# An antibody Fv against TusB, mutant by mutant

An asparagine in a loop of TusB, from Pectobacterium carotovorum subsp. carotovorum, sat where both chains of the starting antibody could hydrogen-bond to it. Around it, the target offered backbone groups, hydrophobic strand residues and acidic helix residues.

Target sequence: MLHTLSCSPYHADLDTLLRGLDKGDALVLLQDGVIAALAGGNIIHRLLDSAVPLYALRPDVVARGMTEQISNSAVLIGYNEFVQLTVEHPQQLAW

Starting Fv: VH: QVQLVQSGAEVKKPGASVKVSCKAFGYTFTSYKIHWVRQAPGQGLEWVGWIGPLHGITRYAQKFQGRVTMTRDTSISTAYMELSRLRSDDTAVYYCARGNNYLGVGAFDYWGQGTMVTVSS VL: DIQMTQSPSSVSASVGDRVTIACQASQSIGKALNWYQQRPGKAPQLLIYKASSLQSGVPSRFSGSGSGTDFTLTINSLQPEDFATYYCQQKDFFPSTFGGGTKLEIK

Folding the sequences together gives this model.
């Protein structure tokens, strides 16, 4: 399953999101959701513990001036890579 | 079966440029980042940067910003690292490595054999 | 940049010994820590990812532990092929950084 987070992780039910992640899933951070990938924080460390691939949409990161602060364990992707992920994961769940 | 094969050793003079290649075998090239790491003789490992092969997105360590360019040719599953304005302290073995995000932290699960770059007068 | 401090810088041990190598991050990196083995004249190889997960094909005598700033690689019952240099790597902060290495030598 492809999970997407498009709102601030501080306004999302992060505990429920993390419990919903299964082996073979992926998580894509979009819009304000890219805040979850800031290095050194509790949120990014909890996400990386889930052992699912973590992606952040580069246009949304750049628009927020965050490129230098995104964790090096998150994969910065473009729209083409995002489309490829939606093909690889036919079921999607927005948070 | 996954393999990364790098171009051969290079000897350069100060001020020159070098371009090292890294050809990927046995996996979908565009699904994984290629990282570059260097090791000066008798020294530890130093991360240079990465390229995402599908879109060509790059990140470089600030130390190399302005001197390094990473590119790829997806038609031949090959990544390149070019380092310009070479100095004697750029003498090192340069490795490419595959970053595997499916391991959760993008660990470098396969490495090329290394390319020795020697910068001397 | 995040400093990764390995200790000891070198250790001498015999076949069959147990060895413990430490790695300390200057800031918390959660579990975003990897361990690599490098034999003389060879490229590094992944041993442990995400602090404690064993890479496929790596013998079970290798184990990793830790979270936050303090991490440990343990090698039980050393074999002749384990004499190498070991590096930790953090993958949380940009740029990614490695420890200075720990050289494991035969006694």
């Amino acid at each position: 399953m492809l999970h997407t987070l498009s709102c601030s992780p501080y306004h999302a039910d992060l505990d429920t999101l993390l419990r919903g992640l299964d082996k073979g899933d992926a998580l894509v951070l979009l819009q304000d959701g890219v805040i979850a990938a800031l290095a050194g924080g509790n949120i990014i460390h909890r996400l990386l513990d889930s052992a699912v691939p973590l992606y952040a949409l580069r246009p949304d990161v750049v628009a927020r001036g965050m490129t230098e602060q995104i964790s090096n364990s998150a994969v910065l992707i473009g729209y083409n890579e995002f489309v490829q992920l939606t093909v690889e994961h036919p079921q999607q769940l927005a948070w | 079966q996954v393999q990364l094969v790098q171009s051969g050793a290079e000897v350069k003079k100060p001020g020159a440029s070098v371009k090292v290649s890294c050809k990927a075998f046995g996996y979908t090239f565009t699904s994984y980042k290629i990282h570059w790491v260097r090791q000066a003789p008798g020294q530890g490992l130093e991360w240079v940067g990465w390229i995402g092969p599908l879109h060509g997105i790059t990140r470089y360590a600030q130390k190399f910003q302005g001197r390094v360019t990473m590119t790829r040719d997806t038609s031949i599953s090959t990544a390149y690292m070019e380092l310009s304005r070479l100095r004697s302290d750029d003498t090192a073995v340069y490795y490419c490595a595959r970053g595997n995000n499916y391991l959760g932290v993008g660990a470098f699960d396969y490495w090329g054999q290394g390319t020795m770059v020697t910068v001397s007068s | 940049d995040i400093q990764m401090t390995q200790s000891p810088s070198s250790v001498s041990a015999s076949v069959g010994d147990r060895v413990t190598i430490a790695c300390q991050a200057s800031q918390s990196i959660g579990k975003a820590l990897n361990w690599y083995q490098q034999r003389p004249g060879k490229a590094p190889q992944l041993l442990i990812y995400k602090a404690s997960s064993l890479q496929s094909g790596v013998p079970s005598r290798f184990s990793g532990s830790g979270s936050g700033t303090d991490f440990t690689l343990t090698i039980n019952s050393l074999q002749p092929e384990d004499f190498a240099t070991y590096y930790c790597q953090q993958k949380d902060f940009f740029p990614s950084t490695f420890g200075g290495g720990t050289k494991l030598e035969i006694k």

All structures and binding outcomes here were predicted computationally, not measured. Numbering runs sequentially along each chain and follows no antibody convention.

That asparagine, target N72, initially bonded to heavy-chain W50 and light-chain K91 and D92. Each mutant was made from the best design so far and compared with it.

## 1. Heavy-chain N101→I and Y102→V

In CDR-H3, heavy-chain N101 rested on target V75, and Y102 on target P53. Predicted affinity was about unchanged, and neither mutation was kept. The isoleucine covered target P53, Y55 and V75, while the valine only grazed target A51, so gain and loss may have cancelled.

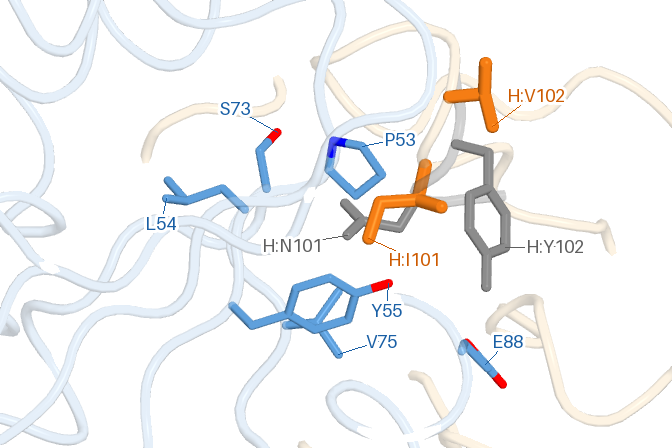
Heavy-chain N101→I and Y102→V near target P53, Y55 and V75, with old side chains gray, new ones orange and target residues blue. Throughout, dashed lines are the polar contacts of just the one model drawn; the text follows the consensus of the predictions, so the two can differ.

## 2. Heavy-chain V105→P

The backbone of heavy-chain V105, in CDR-H3, hydrogen-bonded to target S73. The calculation was indifferent to proline, and valine stayed. Proline, which has no backbone NH, brushed target N72 and S73 without that bond, suggesting the bond was dispensable.

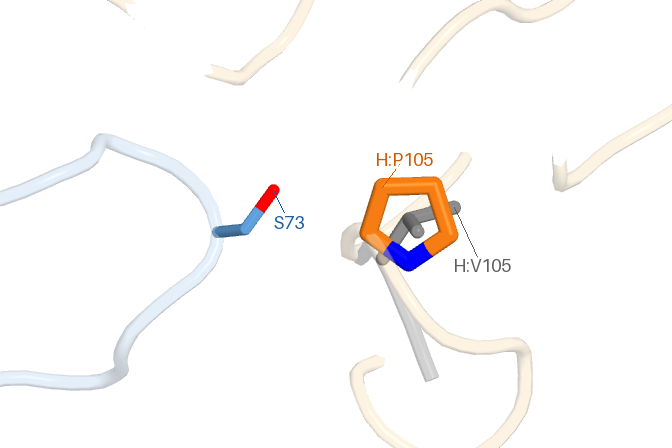
Heavy-chain V105→P beside target S73.

## 3. Heavy-chain N101→Y and light-chain S96→T

Heavy-chain N101 lay against target V75, and light-chain S96 in CDR-L3 skimmed target N72. Predicted affinity probably decreased, and the pair was dropped. Threonine remained marginal, while tyrosine bonded to the target N72 backbone and covered S73 through V75. Heavy-chain W50 lost its bond to target N72, so the new contacts may have displaced better ones.

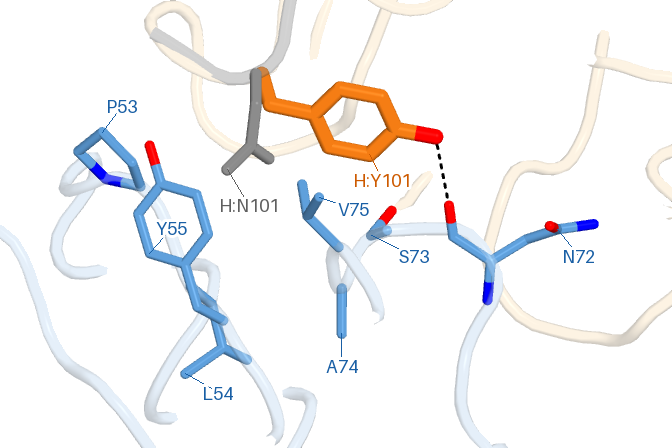
Heavy-chain N101→Y near target N72, S73, A74 and V75.

## 4. Heavy-chain L54→N

Heavy-chain L54 in CDR-H2 leaned on target E81. The mutation left predicted stability about level and was not retained. Asparagine kept that contact and hydrogen-bonded to target Q84, but heavy-chain R59 lost its bond to the target T67 backbone, perhaps an even trade.

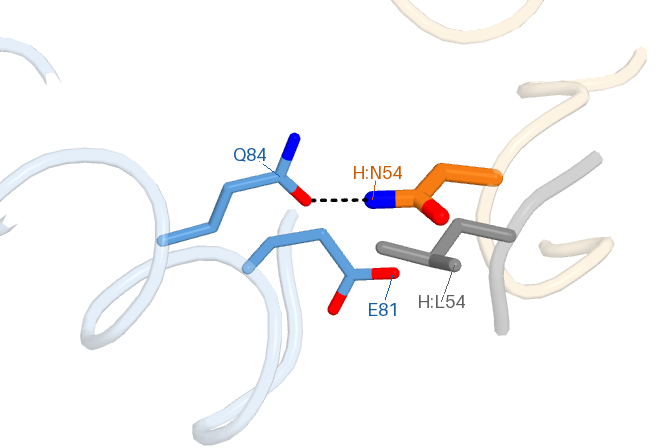
Heavy-chain L54→N beside target E81 and Q84.

## 5. Heavy-chain N101→I and G106→H, light-chain K91→N

Heavy-chain N101 touched target V75, while G106, also in CDR-H3, had no lasting contact. Light-chain K91 in CDR-L3 hydrogen-bonded to target N72 and S73. Predicted affinity increased greatly, and all three mutations were carried forward.

Isoleucine settled on target A51, V52 and P53, histidine lay against target S73, and the new asparagine bonded to target N72. Heavy-chain V105 also gained target L48. Covering nonpolar surface while keeping a partner for the polar loop plausibly helped, although no single mutation can take the credit.

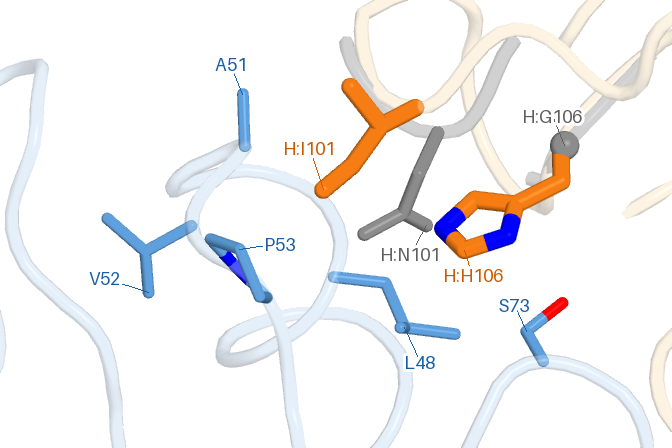
Heavy-chain N101→I and G106→H near target L48, A51, V52, P53 and S73, with the old binder laid onto the new pose.

## 6. Heavy-chain K33→N and I101→Y

Heavy-chain K33 in CDR-H1 bonded to the backbone of target N72 and S73, and heavy-chain I101 covered target A51 through P53. The pair was predicted to destabilize the complex and was discarded. Tyrosine held the same patch, but asparagine merely brushed target V75. Either the lost lysine bonds or the ring's bulk could have been responsible.

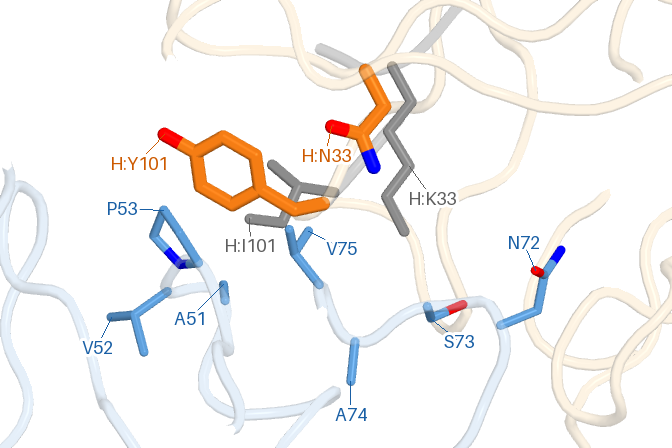
Heavy-chain K33→N and I101→Y near target A51, V52, P53, N72 and S73.

## 7. Heavy-chain G52→D

Heavy-chain G52 in CDR-H2 made no consistent contact. The calculation slightly favored aspartate, which joined the best design so far. It lightly touched target V75, while heavy-chain H55 gained target Y55. Replacing a flexible glycine may have steadied the loop, though the contacts gave no clear explanation.

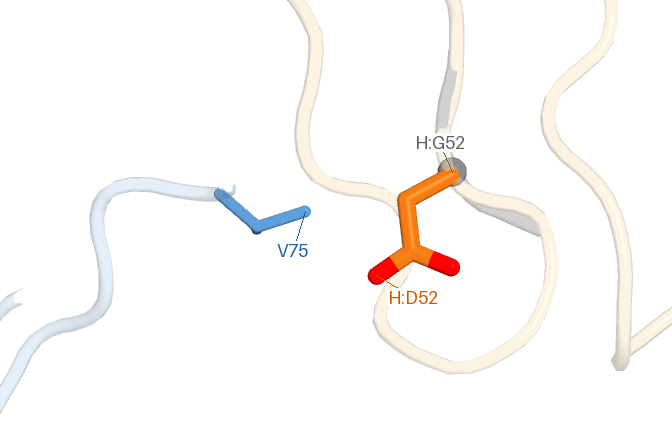
Heavy-chain G52→D beside target V75.

## 8. Heavy-chain K33→N and H55→L

Heavy-chain K33 bonded to the target S73 backbone, and heavy-chain H55 in CDR-H2 lay on target Y55 and E81. Predicted affinity hardly moved, so both stayed. Asparagine lost touch with the target, while leucine kept the histidine's partners and added target Q84. This tolerance of K33→N hinted that tyrosine had contributed to the setback in mutant 6.

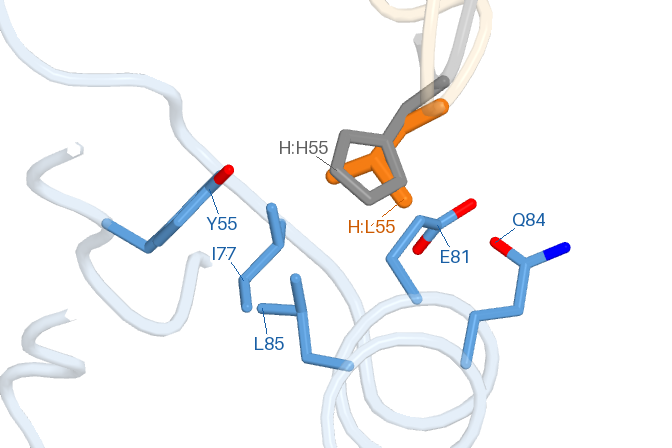
Heavy-chain H55→L near target Y55, E81 and Q84.

## 9. Light-chain I29→L

Light-chain I29 in CDR-L1 just reached target H45. The calculation had no real preference, and isoleucine remained. Leucine made the same faint contact, as might be expected of an isomer at the interface's edge.

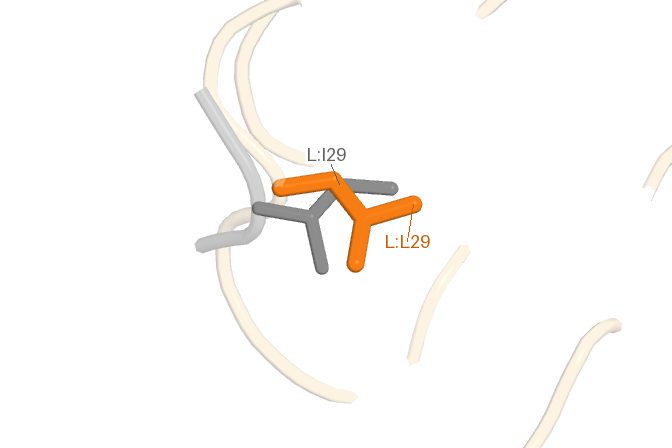
Light-chain I29→L, with no target residue close enough to draw.

## 10. Heavy-chain I57→V

Heavy-chain I57 in CDR-H2 spanned target V75, I77 and E81. Shortening it made little difference to predicted affinity, and the mutant was set aside. Valine lost only target I77, suggesting that this contact contributed little.

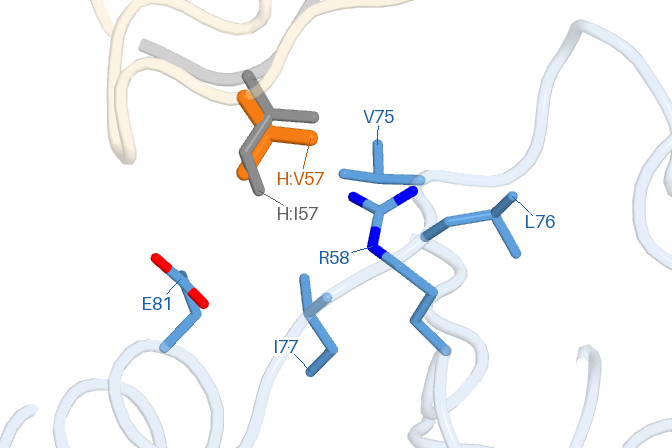
Heavy-chain I57→V near target V75, I77 and E81.

## 11. Heavy-chain I101→G

Heavy-chain I101 sat on target A51, V52 and P53. With glycine, predicted affinity decreased, so isoleucine was retained. Glycine made no lasting contact, and heavy-chain H106 came away from target S73. Removing the whole side chain may have both uncovered the patch and loosened CDR-H3.

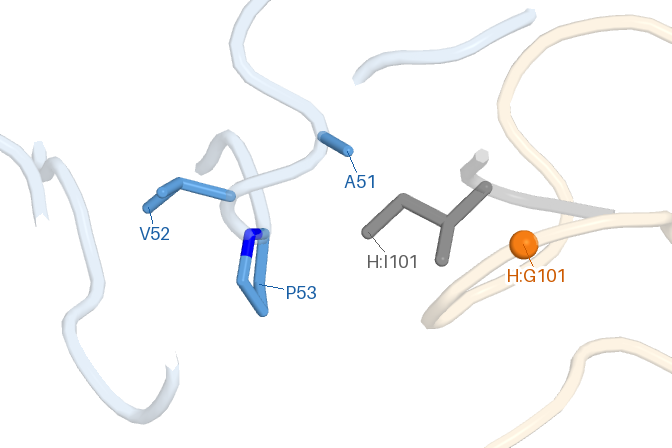
Heavy-chain I101→G beside target A51, V52 and P53.

## 12. Heavy-chain H55→F and light-chain I29→L

Heavy-chain H55 contacted target Y55 and E81, and light-chain I29 grazed target H45. The pair was predicted to stabilize the complex slightly, and both were adopted. Phenylalanine kept the histidine's partners and added target I77, Q84 and L85, while leucine stayed peripheral. Since I29→L alone had been neutral, the likelier cause was the nonpolar ring fitting between target strand and helix.

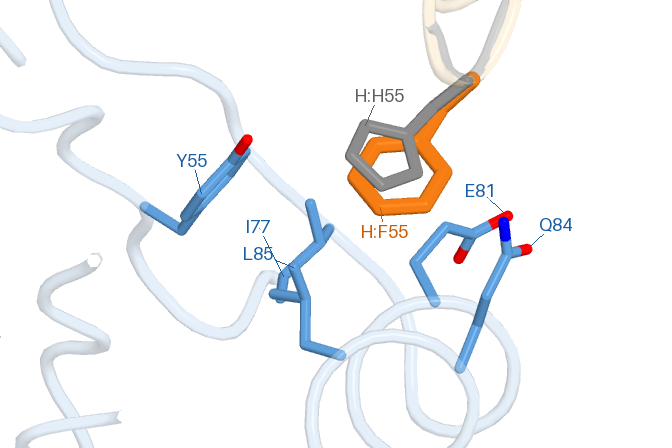
Heavy-chain H55→F among target Y55, I77, E81, Q84 and L85.

## 13. Heavy-chain Y102→G, V105→P and H106→Q

These CDR-H3 residues touched target A51, L48 and S73, respectively. The mutant was neither favored nor disfavored by the calculation and went no further. Glycine scarcely reached target A51, but proline held L48, and glutamine held S73 and bonded to its backbone. Preserving those latter contacts may have sufficed.

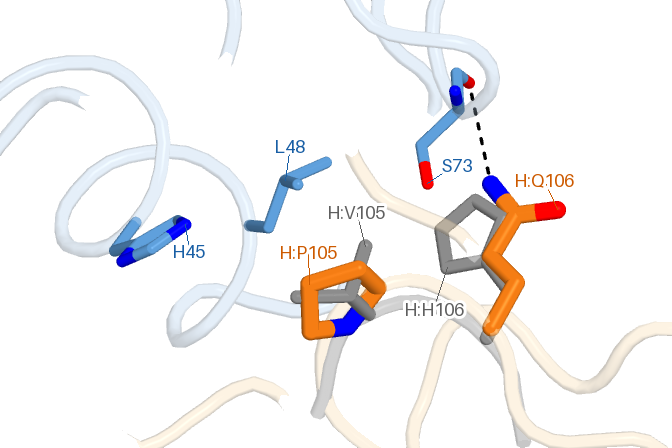
Heavy-chain V105→P and H106→Q near target H45, L48 and S73.

## 14. Heavy-chain F55→L

Heavy-chain F55 nestled among target Y55, I77, E81, Q84 and L85. Predicted stability was similar with leucine, and phenylalanine stayed. Leucine gave up target I77 and L85. It had also roughly matched histidine in mutant 8, so differences among these three residues appeared small.

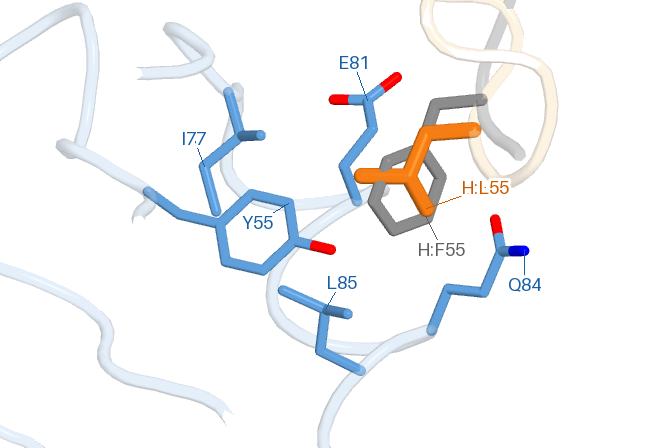
Heavy-chain F55→L among target Y55, I77, E81, Q84 and L85.

## 15. Heavy-chain I101→S, light-chain K31→N and F93→Y

Heavy-chain I101 covered target A51 through P53. Light-chain K31 in CDR-L1 had no regular partner, and light-chain F93 in CDR-L3 lay over target A39 and G40. Predicted affinity held about steady, and nothing was carried forward.

Tyrosine preserved the ring's contacts, asparagine stayed clear of the target, and serine only skimmed target L48 and A51. Tolerance of serine suggested that glycine's penalty had involved flexibility more than lost packing.

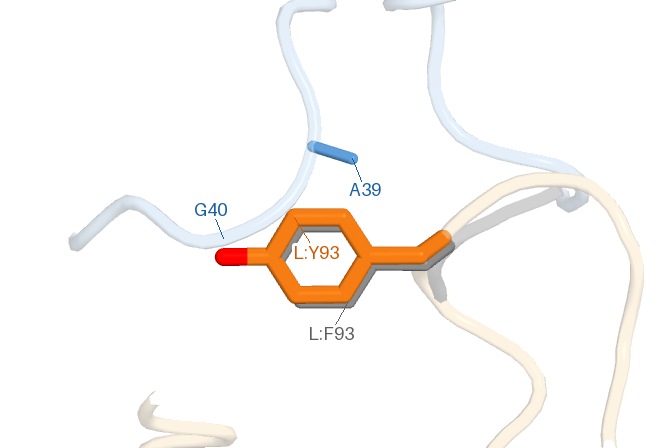
Light-chain F93→Y beside target A39 and G40.

## 16. Heavy-chain R59→E and I101→M

Heavy-chain R59 in CDR-H2 bonded to the backbone of target T67 and I70, and heavy-chain I101 occupied target A51 through P53. The calculation disfavored this mutant, which was dropped. Glutamate formed a salt bridge with target R58, and methionine retained only target P53. Glutamate cannot donate hydrogen bonds to backbone carbonyls as arginine does, a plausible cost, though neither mutation was tested alone.

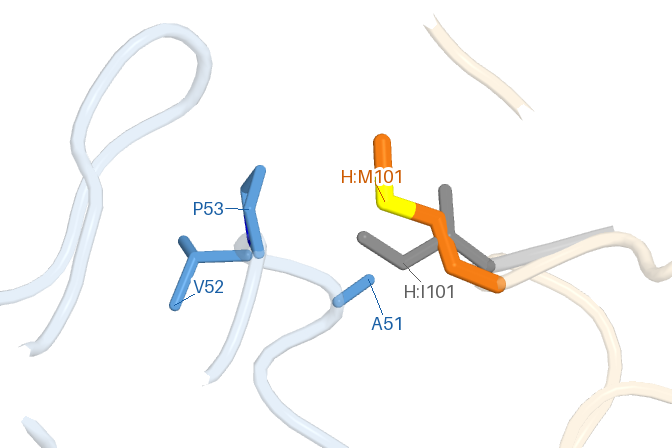
Heavy-chain I101→M beside target A51, V52 and P53.

## 17. Heavy-chain K33→N and L54→K, light-chain F94→N

Heavy-chain K33 bonded to the target S73 backbone. Heavy-chain L54 brushed target Y55 and E88, as light-chain F94 in CDR-L3 did target E68, I70 and N72. No appreciable change in affinity was predicted, and the mutations were left behind. Heavy-chain N33 lost contact, but heavy-chain K54 formed a salt bridge with target E88 and light-chain N94 bonded to target N72. Such polar gains may barely repay the cost of shedding water.

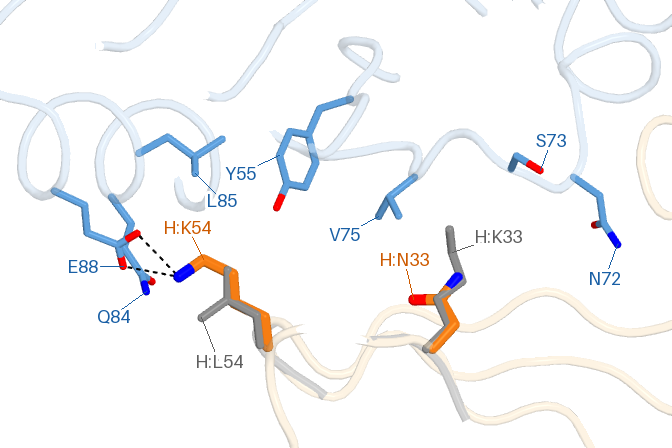
Heavy-chain K33→N and L54→K near target Y55, N72, S73 and E88.

## 18. Heavy-chain K33→A and light-chain F93→I

Heavy-chain K33 held the target S73 backbone, and light-chain F93 covered target A39 and G40. Predicted affinity decreased, and neither mutation was kept. Alanine had no steady partner, and isoleucine lost target G40. Because mutants 8 and 17 had tolerated losing the lysine, the missing flat ring was a reasonable suspect, although alanine could also have mattered.

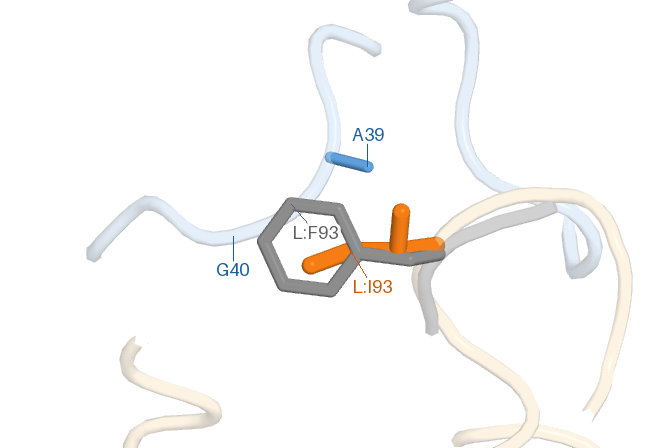
Light-chain F93→I beside target A39 and G40.

## 19. Heavy-chain I101→V

Heavy-chain I101 pressed against target A51, V52 and P53. Valine came out about even in the calculation and was not adopted. It touched that patch and target L48 only lightly, again suggesting that close packing there was not essential.

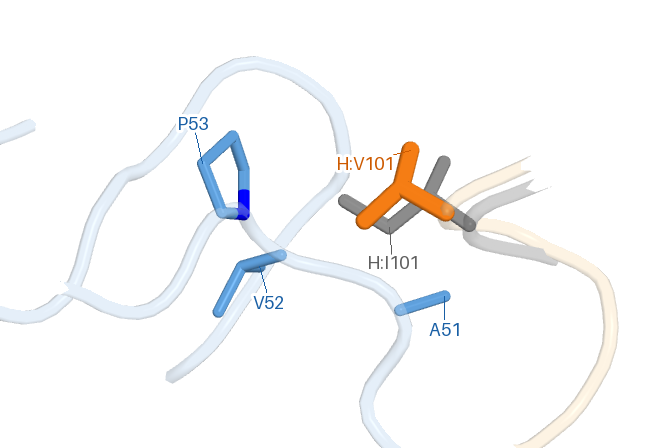
Heavy-chain I101→V beside target A51, V52 and P53.

## The final design and what the target wants

Mutant 12 was the best overall, with far higher predicted affinity than the start and a confidently modelled interface. It carried heavy-chain G52→D, H55→F, N101→I and G106→H, with light-chain I29→L and K91→N.

Final Fv: VH: QVQLVQSGAEVKKPGASVKVSCKAFGYTFTSYKIHWVRQAPGQGLEWVGWIDPLFGITRYAQKFQGRVTMTRDTSISTAYMELSRLRSDDTAVYYCARGNIYLGVHAFDYWGQGTMVTVSS VL: DIQMTQSPSSVSASVGDRVTIACQASQSLGKALNWYQQRPGKAPQLLIYKASSLQSGVPSRFSGSGSGTDFTLTINSLQPEDFATYYCQQNDFFPSTFGGGTKLEIK

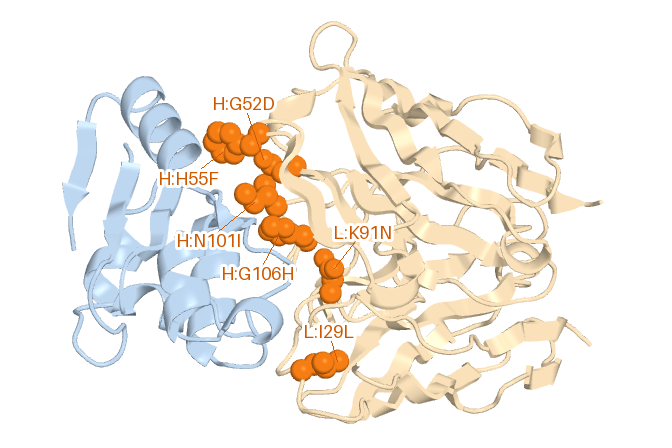
The whole final complex, with the target pale blue, the binder pale orange and side chains that differ from the start as orange spheres.

The predictions favored hydrogen-bonding partners along target T67 through S73, supplied by heavy-chain K33, W50 and R59 and light-chain N91 and D92. Of these, W50 and D92 were never varied, so their importance was inferred from contacts alone. The largest predicted gain came with light-chain N91 and heavy-chain I101 and H106 together.

Around that polar center, the predictions favored nonpolar cover. Phenylalanine at heavy-chain 55 suited the surface around target Y55 and L85, with leucine comparable. Isoleucine at heavy-chain 101 suited target A51 through P53, though valine and, in combination, serine were tolerated. An aromatic ring at light-chain 93 covered target A39 and G40. Aspartate at heavy-chain 52 added a small predicted benefit.

The clearest thing to avoid was glycine at heavy-chain 101. The predictions also cautioned against tyrosine or methionine there, charge reversal at heavy-chain 59, and alanine at heavy-chain 33 paired with isoleucine at light-chain 93, although each was seen only in combination. Extra hydrogen bonds or salt bridges at the rim brought no evident increase in predicted affinity.